A binder for this site on the bacterial ribonuclease VapC has a mixed surface to cover. A helix presents leucine, isoleucine, alanine and glycine, a largely nonpolar patch, while acidic and basic side chains and exposed backbone lie around it. The chemical problem is to bury the patch while leaving the polar groups with either water or a suitable partner.

Target sequence: MIVAPSAIAAILLKEPESSGFRELLGRRGGQLSAPGYLELSIVLTARGVTDPVATLDAILLGLGVEVVPFTPSQARLAQEAHLRFGRGSGHPARLNFGDCISYALAKDTGEPLLFKGNDFVHTDLNPASGISP

The starting design, a helical minibinder of 75 residues: GPSPEERRIFERAYRRARRRIEARLRETKAANTEEALADFRQFVREAFATLMERFQAPEFQRRLAALEDEFLRRA

A model of the two together, with the target as the first chain:
């Protein structure tokens, strides 16, 4: 299962979706892109979290989330996703930079994506939230 | 008690956690400062708090607590 930064952020910030995301990650484990890791570390720093890198590392370990490299072939998939689903494409998905990265990892692996919000519901990806435990 | 699937999920997470924390302990000892050791202990406590929320069965709790205590003693 691929996990978008938005789902991890919901867990870290204790948003309403947190318990459902924790349960699904707990049963299946997850993969987070290395750029997604950086994005989350920046969010925690901006929110004033004490020692944001150590906090992120500890929580990802406990959740069973592995940080994985982002490859040149995935970058090509992300570029294609941006053309098809990105802002200015006219497509209702309106994927931003980080969304295109998560899309590419899920597309390349063929795995479902765990995310918060509506960005990916208009794409061809399988949402992880609809998968039985 | 836990199902066979729940046990398999737990054992995978347990082995992964032990492997990752061992690697972090080696890095901590190479730095060889009291600050690094204190940071490692805090990392261990946060990681096991998350694992214990994830795996609530009493037998999993006992095994996680024992593993946490092992790492805190070794640091």
């Amino acid at each position: 299962m691929i996990v978008a930064p938005s789902a991890i952020a919901a867990i870290l910030l204790k948003e309403p979706e947190s318990s459902g995301f924790r349960e699904l990650l707990g049963r299946r484990g997850g993969q987070l892109s290395a750029p997604g890791y950086l994005e989350l570390s920046i969010v925690l720093t901006a929110r004033g979290v004490t020692d944001p890198v150590a906090t992120l590392d500890a929580i990802l370990l406990g959740l069973g989330v592995e940080v994985v490299p982002f490859t040149p072939s995935q970058a090509r998939l992300a570029q294609e996703a941006h053309l098809r689903f990105g802002r200015g494409s006219g497509h209702p998905a309106r994927l931003n930079f980080g969304d295109c990265i998560s899309y590419a990892l899920a597309k390349d692996t063929g795995e479902p994506l765990l995310f918060k919000g509506n960005d990916f519901v208009h794409t061809d990806l399988n949402p992880a939230s609809g998968i039985s435990p | 008690g836990p199902s066979p699937e729940e046990r398999r999920i737990f054992e995978r997470a347990y082995r992964r956690a032990r492997r990752r924390i061992e690697a972090r302990l080696r890095e901590t000892k190479a730095a060889n400062t009291e600050e690094a050791l204190a940071d490692f202990r805090q990392f261990v406590r946060e990681a096991f708090a998350t694992l214990m929320e994830r795996f609530q069965a009493p037998e999993f709790q006992r095994r996680l607590a024992a593993l946490e205590d092992e790492f805190l003693r070794r640091a």

All structures and effects on binding described here were computed, and none has been tested by experiment. Each variant was made from the best design so far and compared with it.

## Variant 1: T50I

T50I, in the binder's second helix, was predicted to be tolerated, with no clear gain. Thr50 lay against target Gly62 and Leu63, and isoleucine kept both while also reaching Ile59. The wider nonpolar contact apparently added little, and threonine stayed.

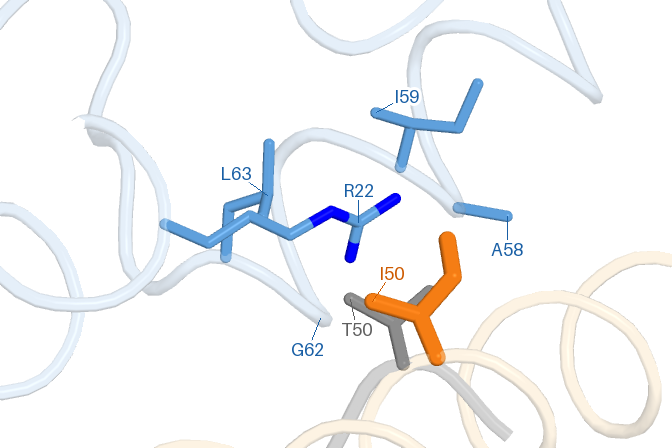
T50I with the old side chain in gray, the new one in orange, and target residues including Ile59, Gly62 and Leu63 in blue. The close-ups each come from a single predicted structure, whose polar contacts are dashed; a bond that most other predictions lack is treated as absent in the text.

## Variant 2: E5R

Predicted affinity was about the same with E5R in the first helix. Glu5 only grazed target Arg27, and arginine found no lasting partner, suggesting a position too peripheral for its charge to matter. The replacement was not kept.

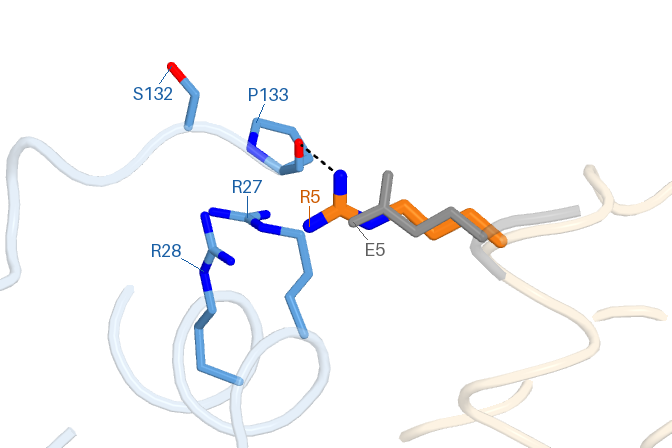
E5R shown with target Arg27, Arg28, Ser132 and Pro133.

## Variant 3: I9Q

I9Q, also in the first helix, left predicted affinity essentially unchanged. Glutamine rested against target Arg27 as isoleucine had, so this contact did not seem to require a hydrophobic side chain. The binder retained Ile9.

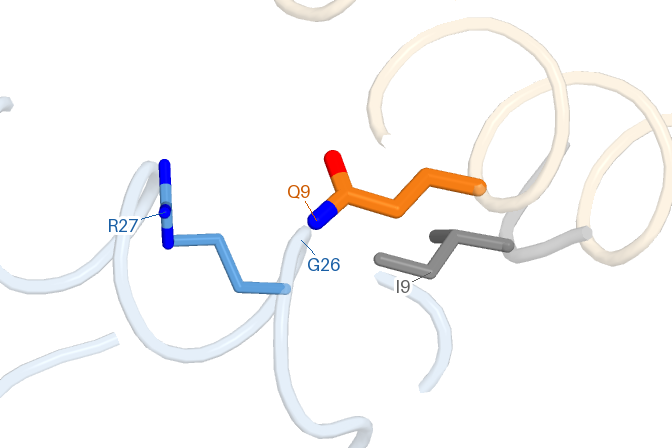
I9Q beside target Gly26 and Arg27.

## Variant 4: D39S

With D39S in the second helix, predicted affinity rose sharply. Asp39 had held a negative charge close to target Asp51, whereas the neutral serine formed a hydrogen bond to that residue. Exchanging repulsion for attraction probably explains much of the gain, although binder Arg16 also came into contact with target Leu61. This became the best design so far.

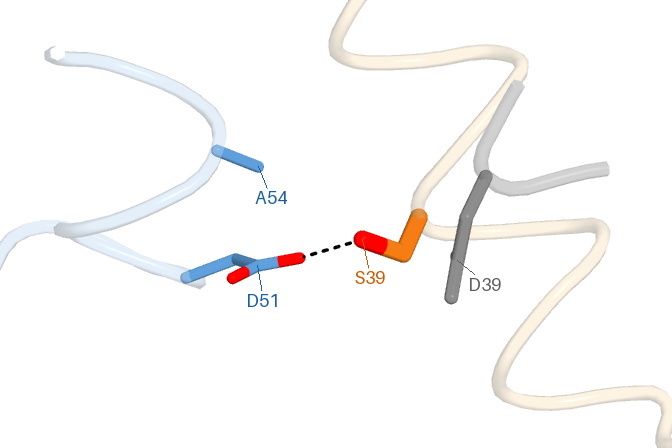
D39S with target Asp51 and Ala54.

## Variant 5: S39H

At the same position, S39H was predicted to be damaging. The serine's hydrogen bond to target Asp51 disappeared, and histidine made only glancing contact with that residue. The bulkier ring may have fitted less easily than a small hydroxyl, and Ser39 was kept.

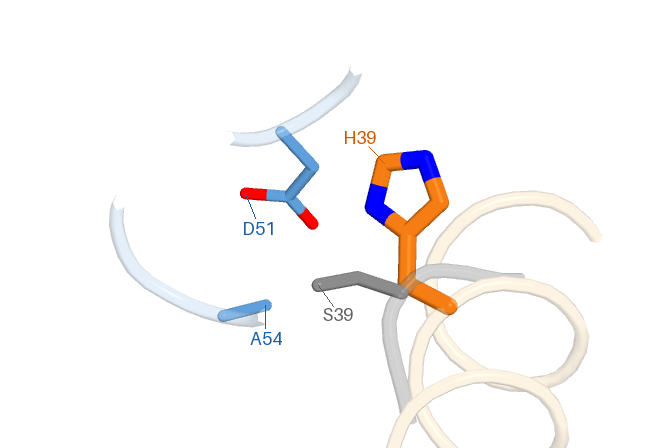
S39H near target Asp51 and Ala54.

## Variant 6: R16Y

Predicted affinity fell with R16Y in the first helix. Arg16 had both leaned on target Leu61 and hydrogen bonded to the backbone of Val65. Tyrosine preserved only the Leu61 contact, plausibly because its rigid ring could not place a donor where the flexible arginine did. Arginine remained.

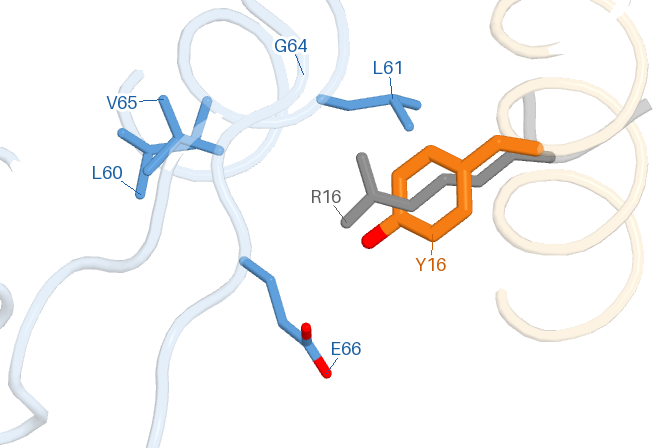
R16Y with target Leu61, Gly64, Val65 and Glu66.

## Variant 7: R20V

R20V, one turn further along the first helix, was predicted to be advantageous. Both arginine and valine touched target Leu61, so the contacts alone do not explain the gain. One possibility is that a compact nonpolar side chain covers leucine without the cost of restraining a long, charged one. Val20 was carried forward alongside Ser39.

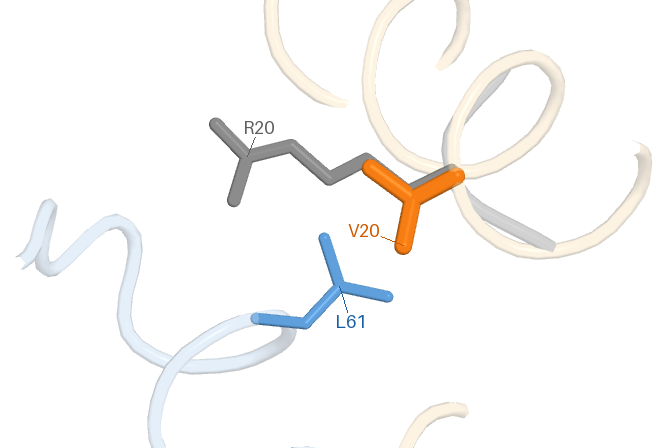
R20V next to target Leu61.

## Variant 8: R54P

Predicted affinity fell steeply with R54P in the second helix. Arg54 had lain against target Gly26 and hydrogen bonded to the backbones of Gly26 and Gly62, while proline made no persistent contact. The replacement was dropped.

The changes spread well beyond this position. Hydrogen bonds from binder Ser39 to target Asp51 and from binder Gln42 to target Thr55 were lost, binder Arg16 shifted from target Leu61 to Gly64, and binder Ala47 met Leu61. Proline lacks the amide hydrogen that a helix uses, so it may have distorted the backbone and altered how the binder sat.

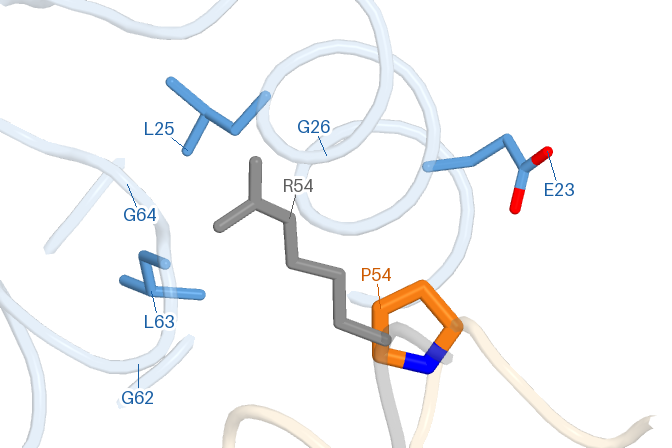
R54P among target residues including Leu25, Gly26, Gly62 and Leu63.

## Variant 9: L51F

The second-helix replacement L51F was predicted to be tolerated. Leu51 covered target Gly62, and phenylalanine extended this to Leu61. Meanwhile, binder Gln42 lost its hydrogen bond to target Thr55, and binder Glu46 parted from target Ile59. Gains and losses may have cancelled, and leucine stayed.

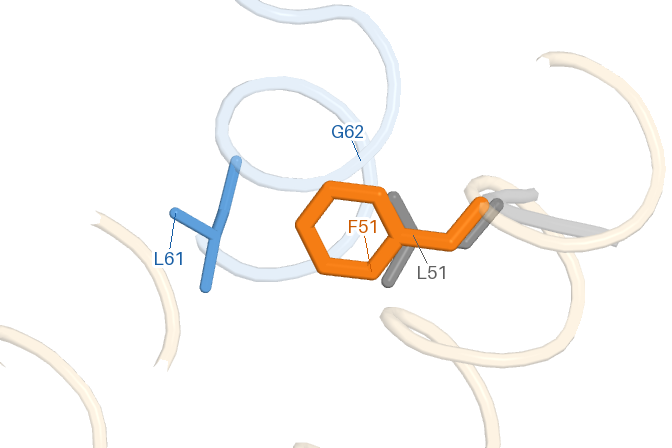
L51F with target Leu61 and Gly62.

## Variant 10: Q42R

Predicted affinity rose when Q42R was made in the second helix. Gln42 had hydrogen bonded to target Thr55 and to the backbone of target Thr50. Arginine gave these up to lie against target Asp51 and form a salt bridge with it, and that charge pairing probably outweighed the neutral bonds. Binder Arg16 also regained its bond to the target Val65 backbone, which came and went between models, and binder Phe43 reached target Ala54. Arg42 joined the best design so far.

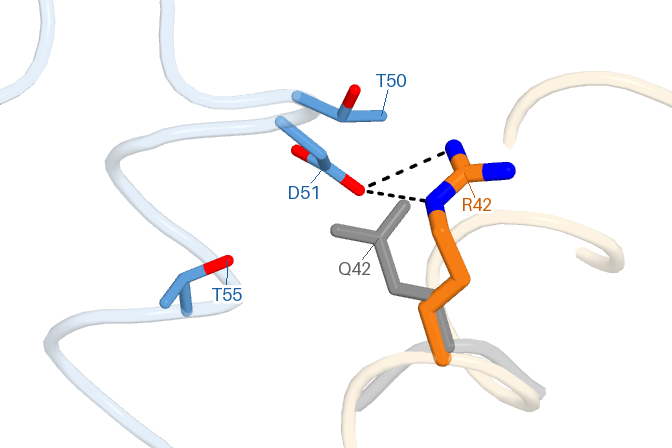
Q42R with target Thr50, Asp51 and Thr55.

## Variant 11: A47V

A47V, in the second helix, made little difference to predicted affinity. Alanine touched target Ala58, and valine added Leu61. However, binder Ile21 lost Leu61, binder Phe43 lost target Ala54, and the bond from binder Arg16 to target Val65 disappeared. The extra bulk seemed only to redistribute contacts, so Ala47 remained.

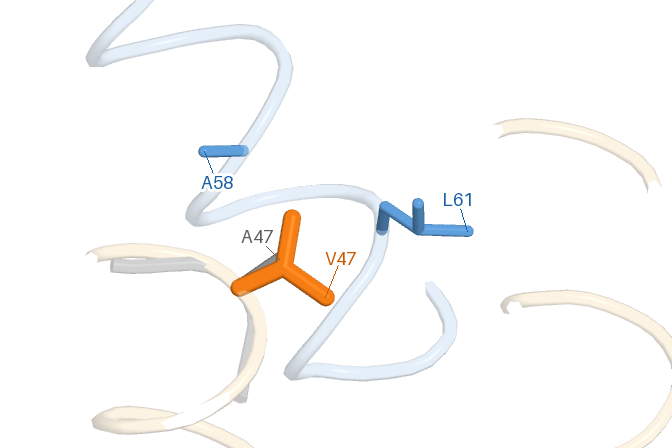
A47V beside target Ala58 and Leu61.

## Variant 12: R54T

R54T was predicted to be tolerated, though it brought no advantage and was not kept. Threonine lost arginine's hydrogen bonds to the target backbone at Gly26 and Gly62, and merely brushed those residues and Arg22. New contacts elsewhere may have compensated: binder Arg12 bonded to the backbone of target Arg27, binder Arg16 met target Gly64, and binder Glu46 met target Thr55. This suggests that proline's large penalty came more from its effect on the helix than from the removal of arginine.

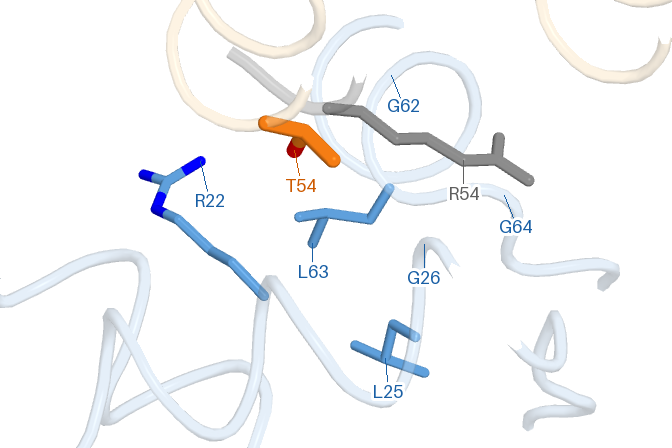
R54T with target residues including Arg22, Gly26 and Gly62.

## Variant 13: A65R

Predicted affinity held steady with A65R in the third helix. Neither alanine nor arginine made sustained contact with the target, as expected of a position outside the interface. Alanine was retained.

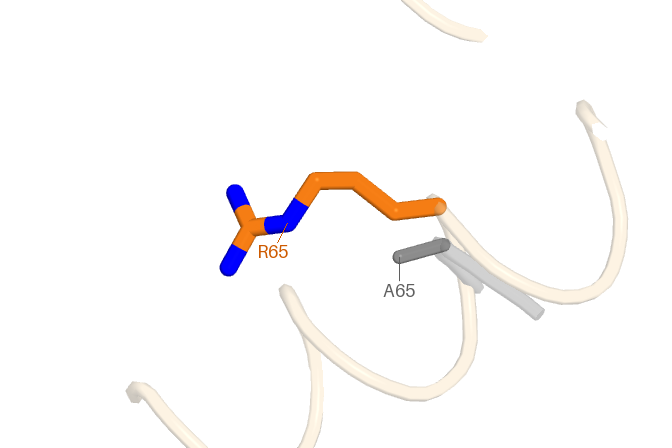
A65R, with no target residue near enough to be drawn.

## Variant 14: R16M

R16M was predicted to be damaging and was set aside. Methionine spread across target Leu61, Gly64, Val65 and Glu66 but could not donate arginine's hydrogen bond to the Val65 backbone. Binder Ala17 gained contact with Leu61, and binder Arg19 formed a salt bridge with Glu66. In the second helix, however, binder Glu46 lost target Ala58 and Ile59, and binder Thr50 lost target Leu63. Since tyrosine and methionine both lacked the backbone bond, a long hydrogen bond donor seems to suit position 16 better than added packing.

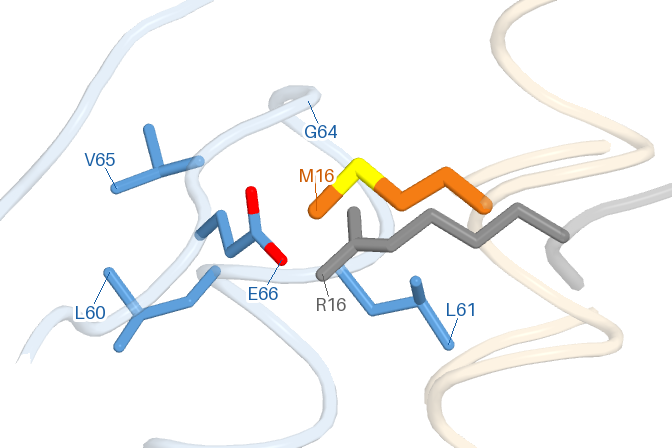
R16M alongside target Leu61, Gly64, Val65 and Glu66.

## Variant 15: S39H

S39H was tried again, now with Val20 and Arg42 in the binder, and predicted affinity fell. This time histidine kept a hydrogen bond to target Asp51 and also pressed against it, but binder Arg16 lost its bond to target Val65 and binder Phe43 lost target Ala54. A missing bond to Asp51 therefore cannot explain both histidine results, and the ring's size is a likelier common cause. Serine stayed.

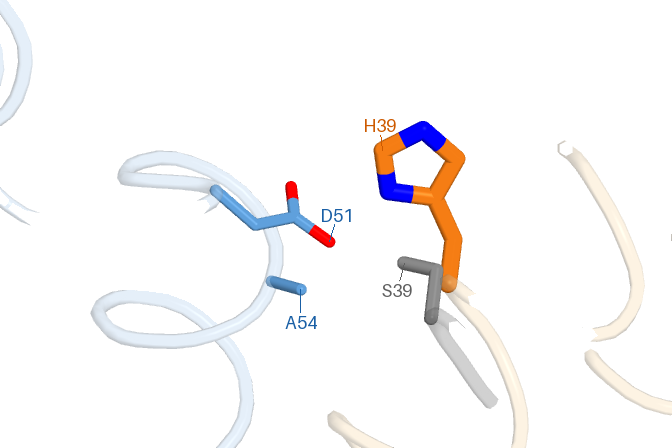
S39H shown with target Asp51 and Ala54.

## Variant 16: F43M

In the second helix, F43M lowered predicted affinity. Phe43 spanned target Ala54, Asp57, Ala58 and Leu61. Methionine kept the first three but missed Leu61, and binder Glu46 lost its contacts with target Ala58 and Ile59. A broad, rigid ring probably covers this face of the target helix better than a slender chain, and phenylalanine was kept.

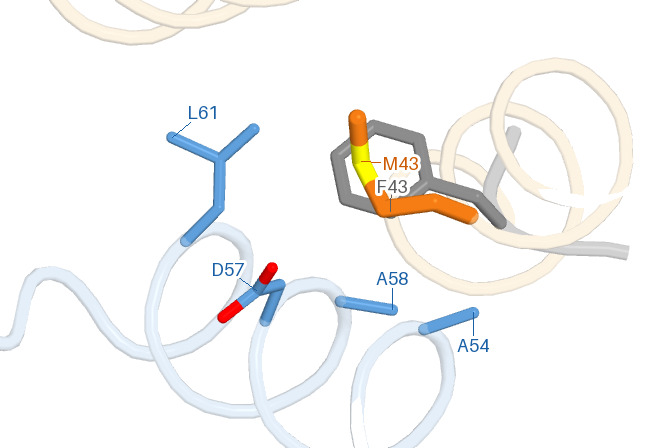
F43M with target Ala54, Asp57, Ala58 and Leu61.

## Variant 17: A17Y

The first-helix replacement A17Y was predicted to be damaging. Alanine scarcely reached target Leu61, whereas tyrosine lay over Leu61 and Gly62. Around it, binder Arg16 moved its backbone hydrogen bond from target Val65 to Leu61, and binder Arg24 and Glu46 settled against target Asp57 and Thr55, respectively. Binder Phe43 lost target Ala54, and binder Thr50 lost target Leu63. The large ring may have pushed its neighbors out of a better arrangement, and Ala17 remained.

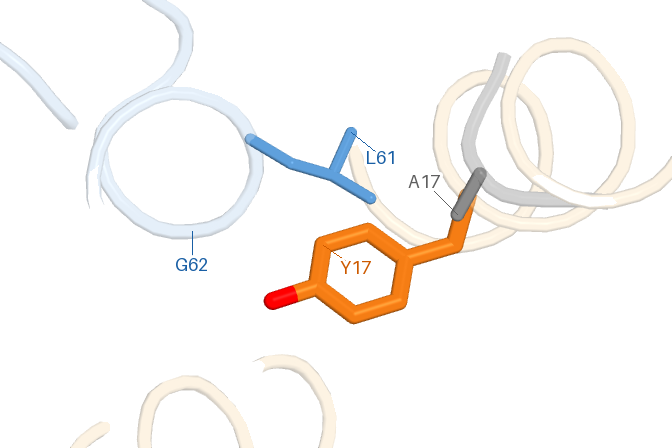
A17Y near target Leu61 and Gly62.

## Variant 18: L51N

With L51N, predicted affinity fell by a large margin. Asparagine touched target Gly62 just as leucine had, so the contacts do not account for the loss. Because phenylalanine was tolerated here, a reasonable inference is that the position needs a nonpolar side chain. Asparagine is costly to bury and is also a poor helix former. Leu51 was retained.

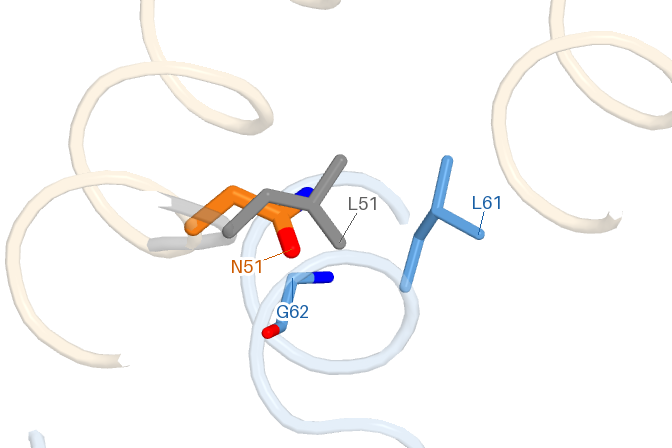
L51N with target Leu61 and Gly62.

## The overall best design and what the target favors

The best design overall carried D39S+R20V+Q42R. Its predicted affinity was far above that of the start, and its interface was modeled with confidence.

Final sequence: GPSPEERRIFERAYRRARRVIEARLRETKAANTEEALASFRRFVREAFATLMERFQAPEFQRRLAALEDEFLRRA

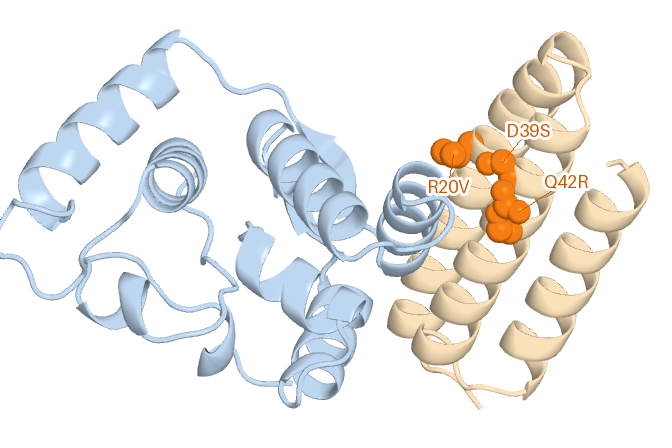
The whole final complex, with the target in pale blue, the binder in pale orange and the side chains of D39S+R20V+Q42R as orange spheres.

The predictions favor a mostly nonpolar cover over the target helix from Ala54 to Leu63. On the binder, this means an aromatic ring at position 43, a sizeable hydrophobic residue at 51 over target Gly62, and aliphatic side chains at 20 and 21 against target Leu61. Binder Glu46, Ala47 and Thr50 complete the cover, and extra bulk at 47 or 50 brought no predicted benefit.

At the edges, the predictions favor matching the target's polar groups. Target Asp51 is best met by a small neutral donor at binder position 39 and a positive charge at 42. Binder Arg24 pairs with target Asp57, and binder Arg16 supplies a long donor for the target Val65 backbone. Binder position 54 accepts either arginine or threonine. The binder features to avoid, by these predictions, are a negative charge or histidine at 39, tyrosine or methionine at 16, a large ring at 17, loss of the ring at 43, a small polar residue at 51 and proline at 54.